Student: What is the target, and where is the binding site?

Tutor: It is a FixH family protein from a Vulcanimicrobiota bacterium, possibly a single domain of it. The site combines a methionine-rich stretch running from helix into strand with neighboring loops.

Student: Here is the target sequence: MRHLFVLAAAALLITACNSSKQTTTSGSSSDLSVSTEFSPDPPRQGDETLTITVKDPSGSAVKGASVKIATTMPDMSMTGPRATAQDNGDGTYTAHLRLRYATMWQFDISATGNGKTGVAQVKQDVK

And here is the starting minibinder: DPVDGMSPAEVRAMFEEFIRQRRARGLTVEEIIRRSKSSKPPRLRRRFIRLLERYRAIGGKIPQ

Modelled complex:
Amino acid sequence: MRHLFVLAAAALLITACNSSKQTTTSGSSSDLSVSTEFSPDPPRQGDETLTITVKDPSGSAVKGASVKIATTMPDMSMTGPRATAQDNGDGTYTAHLRLRYATMWQFDISATGNGKTGVAQVKQDVK
Amino acid sequence: DPVDGMSPAEVRAMFEEFIRQRRARGLTVEEIIRRSKSSKPPRLRRRFIRLLERYRAIGGKIPQ
Repeated sequence: MRHLFVLAAAALLITACNSSKQTTTSGSSSDLSVSTEFSPDPPRQGDETLTITVKDPSGSAVKGASVKIATTMPDMSMTGPRATAQDNGDGTYTAHLRLRYATMWQFDISATGNGKTGVAQVKQDVK
Repeated sequence: DPVDGMSPAEVRAMFEEFIRQRRARGLTVEEIIRRSKSSKPPRLRRRFIRLLERYRAIGGKIPQ
């Protein structure tokens, strides 16, 4: 009596273990795009309006974000006003600041929304 | 120099706010002036000295 020959495919998985840690951790700390428009532009001493636009990585407007502005005058080693920008409902945010002095101003802008954060830093030589 | 272009009212306001912000951190006025006159960045040091000179020139009194 002959036995059927069976091709037994031994599934010996040769796993190429790449044991080197080449994982580059992508940071998510600046996942939002924050851009700023100044009015007047360039800024002058006095009242200034900032319009901040917040977008996600796909370029879609981010509504309902918390948008905060901190100001400094680095040439004078002084802090300036802070503001929380008003949500306009369309992915833009408006803040009003009084720039009391004609000097260099630094604007530190942070946006938090959709579980993500974005930052921008802008310097303006206020005349 | 930004300090040279300031009005007397701006000089007074800026100097007094400069002192106030540092007093809020617990520094005495004497320490604030001493540290600011010896600030390591030469530009910041010169600017403070100029601000102080202008403050005194407009009749400002150093806060106690």

How do they meet?

Tutor: Binder helix 1 lies against the target's M76 through T79 and its loop residues Q45 and Y101, while helix 3 meets D75 and M76. All structures and binding outcomes here are computed from models of the complex, not measured.

Student: The first candidate is R43H, in binder helix 3, where the arginine has no steady target contact. What happens?

Tutor: The predicted effect is neutral. Histidine makes no lasting contact either, and the start remains the running best.

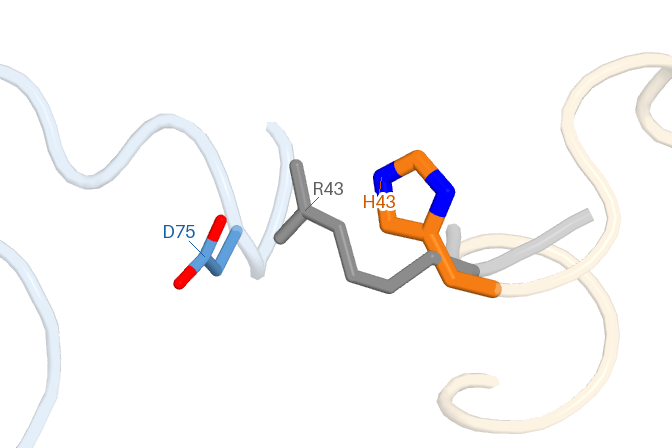
R43H near target D75, with the old side chain in gray, the new in orange and target residues in blue. Each close-up shows one of several predicted models, with close polar atoms joined by dashes; a bond that most other predictions lack is treated as absent in the text.

Student: What about E17K in helix 1? The glutamate rests against target M78.

Tutor: That has a negative predicted effect, and the complex cannot be modeled reliably. Reversing the charge may be unfavorable near target R100.

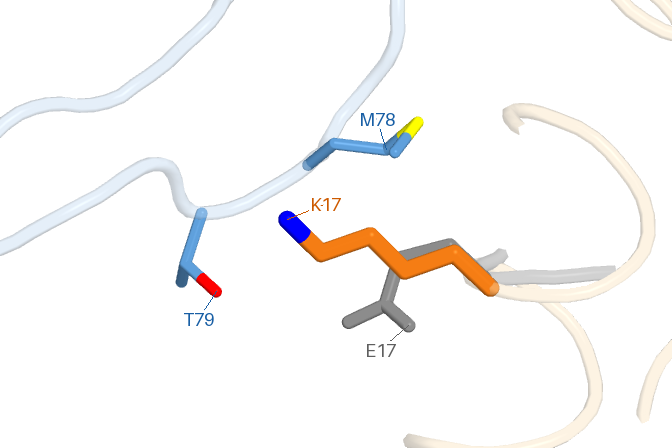
E17K laid onto the earlier design's pose, with target M78 and T79.

Student: Binder F18 also lies against M78. How does F18Y fare?

Tutor: Predicted binding is essentially unchanged. Tyrosine touches both M76 and M78, so the added hydroxyl seems tolerated, but it is not kept.

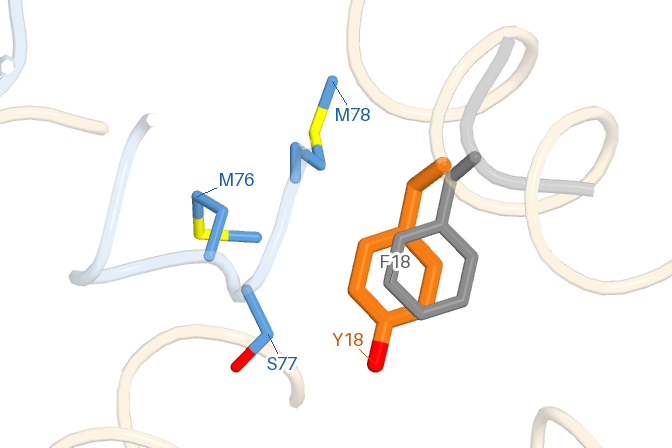
F18Y with target M76, S77 and M78.

Student: And E10A+R35N? E10, in helix 1, hydrogen-bonds to target Q45, while R35, in helix 2, has no regular contact.

Tutor: The pair is neutral in the prediction and is left behind. Neither new residue engages the target, but binder F18 and R22 reach M76 as M14 leaves it. Those gains might offset the lost hydrogen bond.

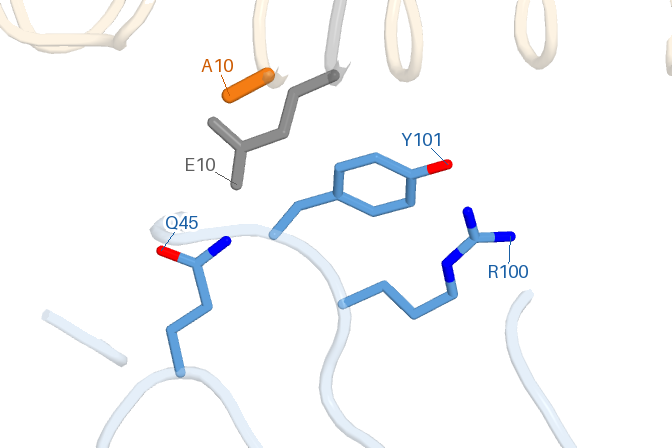
E10A with target Q45, R100 and Y101.

Student: What if E10D shortens that same partner of Q45?

Tutor: The predicted effect is strongly positive, making this the running best. Aspartate keeps the Q45 bond. Binder F18, R22 and L44 gain contact with M76, while M14 leaves M76 and L44 leaves D75. A shorter, less flexible acid may seat the helix better, though the previous candidate shows similar shifts without benefit.

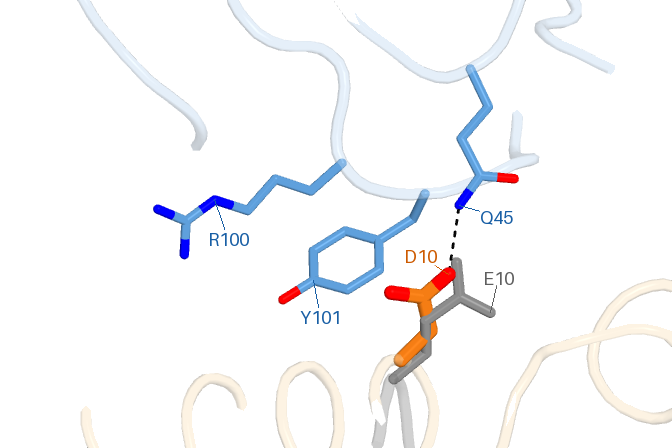
E10D with target Q45, R100 and Y101.

Student: Binder Q21, in helix 1, touches M78 and T79 and hydrogen-bonds to T79's backbone and side chain. What does Q21E do?

Tutor: Its predicted effect is negative. The hydrogen bonds persist, but the close packing goes, and F18, R22 and L44 lose M76. A charged group probably suits this strand less than a neutral amide.

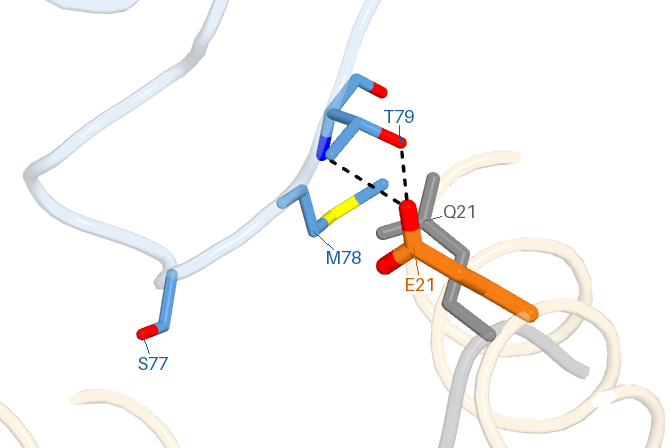
Q21E with target S77, M78 and T79.

Student: And Q21H, replacing the same T79-bonding glutamine?

Tutor: Here the predicted effect is strongly negative, with no dependable binding arrangement. A rigid ring may be unable to match glutamine's reach and bonding geometry.

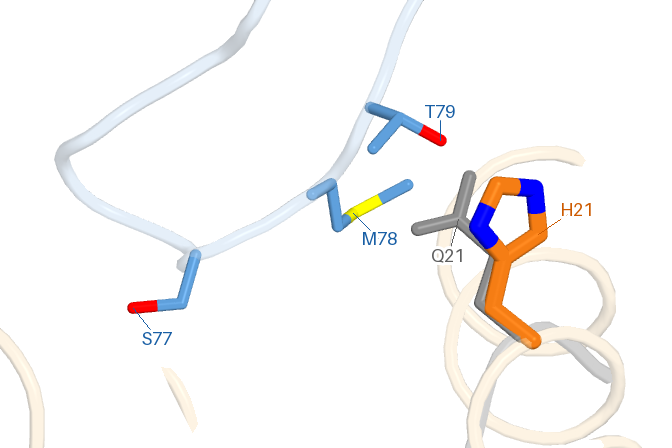
Q21H laid onto the earlier design's pose, with target S77, M78 and T79.

Student: How about D10A, which replaces the aspartate bonded to Q45?

Tutor: A large negative effect is predicted. Alanine only grazes target Y101, the Q45 bond disappears, and binder Q21 no longer nestles against T79. Since alanine roughly matches glutamate in the earlier pair, the advantage seems specific to aspartate.

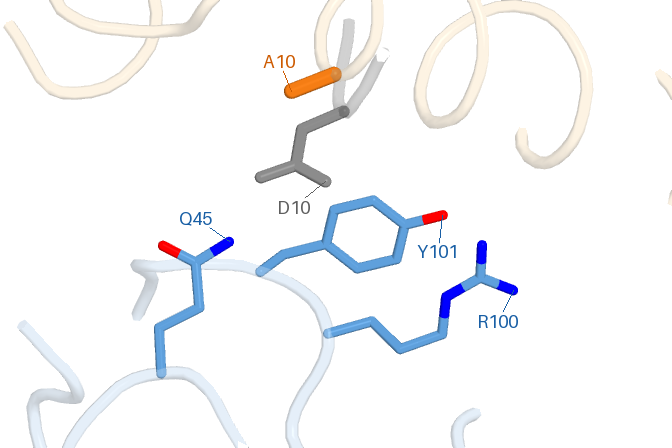
D10A with target Q45, R100 and Y101.

Student: R22, in helix 1, hydrogen-bonds to the backbone of target M76 and S77. What comes of R22M?

Tutor: The predicted effect is negative. Methionine leans on S77 but cannot donate hydrogen bonds from its side chain, which likely explains the loss.

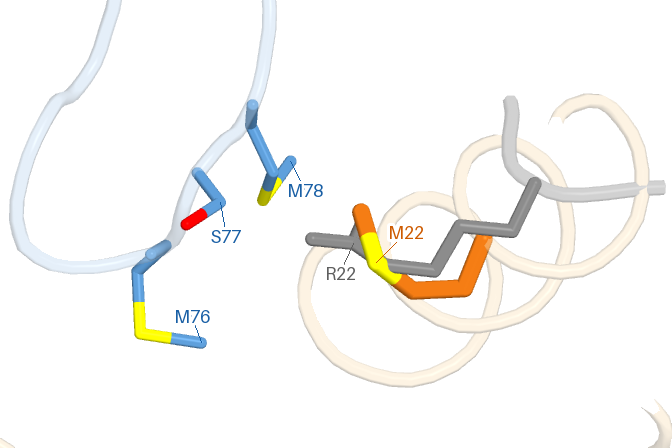
R22M with target M76, S77 and M78.

Student: A13, in helix 1, touches target Y101 and shares a backbone hydrogen bond with it. What about A13D?

Tutor: This substitution has a positive predicted effect and joins E10D in the running best. Aspartate keeps those contacts, adds another hydrogen bond to Y101 and forms a salt bridge with target R100. An acid appears to complement this loop's positive charge.

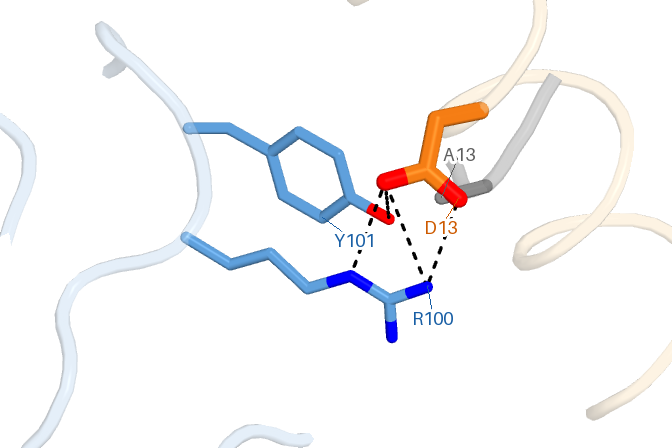
A13D with target R100 and Y101.

Student: Consider F18I+R22L. F18 lies against M76 and M78, and R22 bonds to the backbone of M76 and S77.

Tutor: Together their predicted effect is strongly negative, and the binder's placement becomes uncertain. Losing the aromatic ring, the hydrogen-bond donor or both could be responsible.

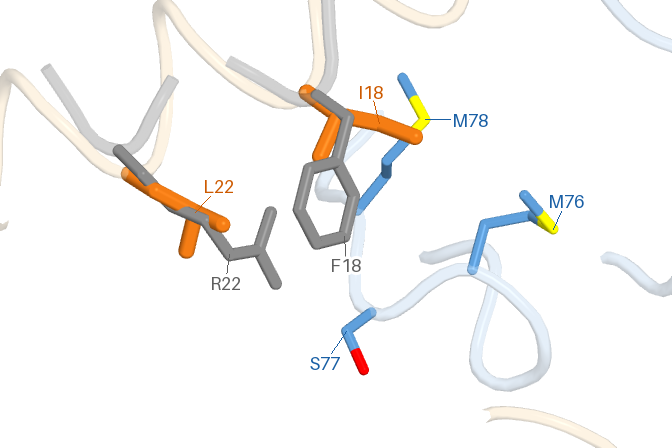
F18I+R22L with target M76, S77 and M78.

Student: In the running best, E17 touches M78 and forms a salt bridge with R100. How does E17M do?

Tutor: The prediction shows a large negative effect. Methionine still meets M78, but the salt bridge is gone, and F18 and R22 lose M76. Taken with E17K, this suggests the negative charge matters.

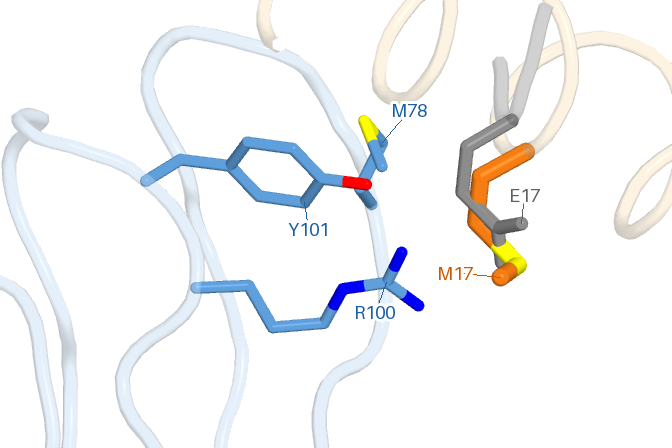
E17M with target M78, R100 and Y101.

Student: What of M6R, in a binder loop where methionine has no steady target contact?

Tutor: Its predicted effect is strongly negative. The arginine bonds to target A102's backbone and binder R47 to D75's, but F18, R22 and L44 all lose M76. The new bonds may come at the cost of a better fit around that methionine.

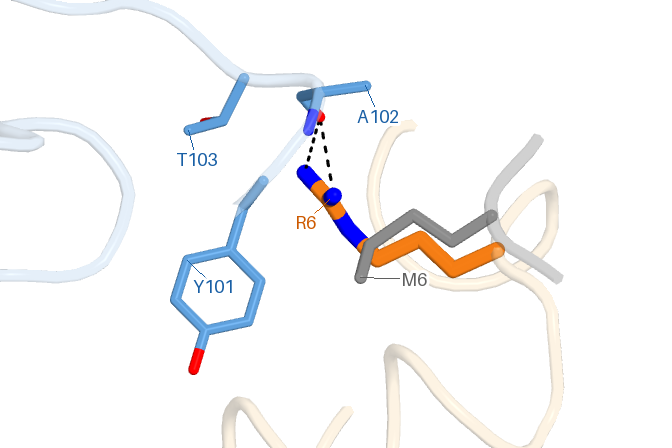
M6R with target Y101, A102 and T103.

Student: And R22T, at the arginine bonded to the M76 and S77 backbone?

Tutor: The effect is predicted to be negative. Threonine makes no lasting contact, and the binder shifts: F15 meets M76, while L44 trades M76 and S77 for P74 and M104. Threonine is probably too short to replace arginine's bonds.

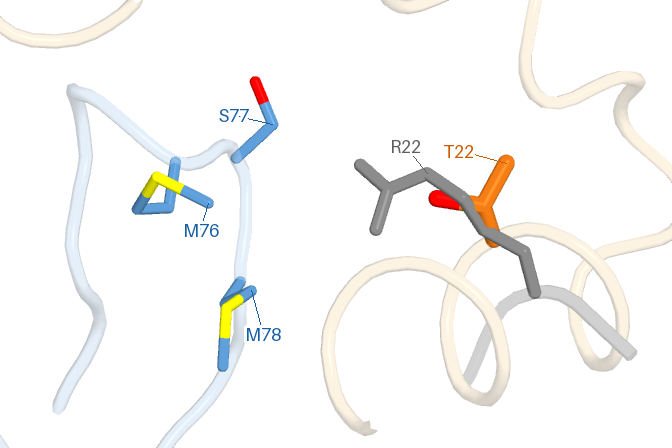
R22T with target M76, S77 and M78.

Student: G5R+P41R changes binder loop residues, neither in regular contact with the target. What is the result?

Tutor: The predicted effect is positive, and both enter the running best. R41 hydrogen-bonds to target S77, which L44 no longer touches, while R5 stays unengaged. The new bond is a plausible cause, but neither substitution is tested alone.

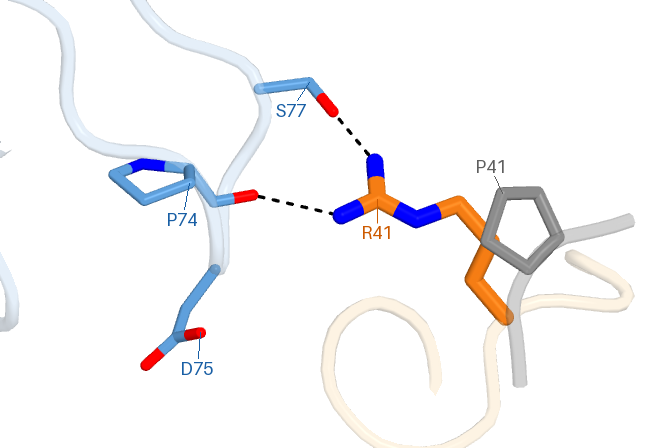
P41R with target P74, D75 and S77.

Student: What about Q21M? The glutamine now touches M78 and still hydrogen-bonds to T79.

Tutor: Strongly negative is the predicted effect. Methionine rests against M78 and T79 but loses the hydrogen bonds, and binder R43 loses its packing against D75. Nonpolar contact alone apparently cannot replace the amide.

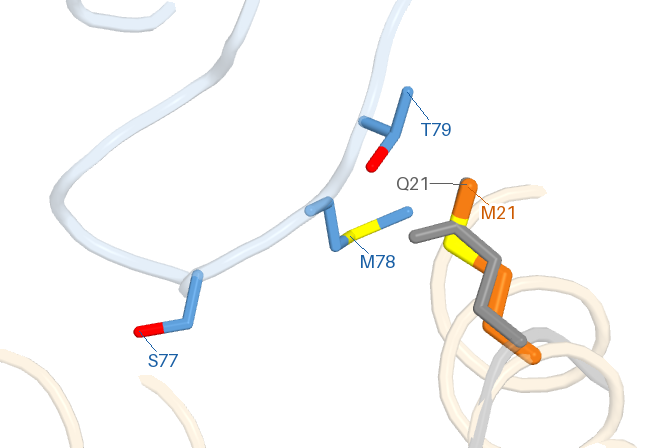
Q21M with target S77, M78 and T79.

Student: Which design is best overall?

Tutor: The one carrying G5R+E10D+A13D+P41R, with a confidently modeled interface and predicted binding far better than the start's: DPVDRMSPADVRDMFEEFIRQRRARGLTVEEIIRRSKSSKRPRLRRRFIRLLERYRAIGGKIPQ

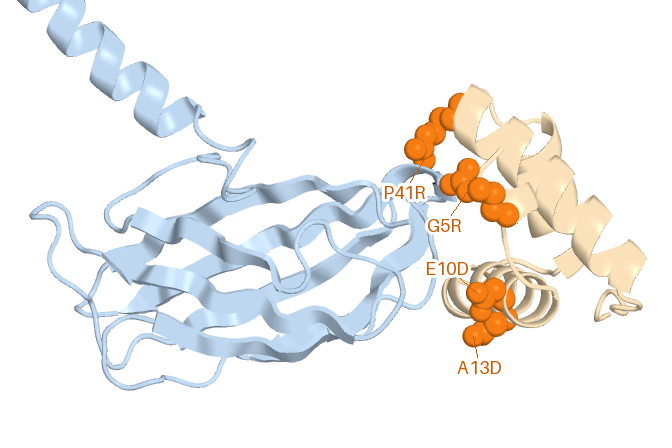
The whole final complex, with the target pale blue, the binder pale orange and side chains that differ from the start as orange spheres.

Student: So what does this target want from a binder?

Tutor: The predictions favor acids facing the target's loops: binder D10 for Q45, D13 for R100 and Y101, and E17 near M78 and R100. They favor hydrophobic cover for target M76 and M78 from binder M14, L44 and an aromatic residue at 18. Along the strand, they favor glutamine at 21 for T79, arginine at 22 for the M76 and S77 backbone, and possibly arginine at 41 for S77. Binder R43 and R47 form salt bridges with D75 in the final model, though histidine at 43 is neutral in the starting design.

They disfavor removing the acid from D10 or E17, replacing Q21 or R22, even with residues that still touch the target, and placing arginine at 6, where a new hydrogen bond comes with lost contacts around M76.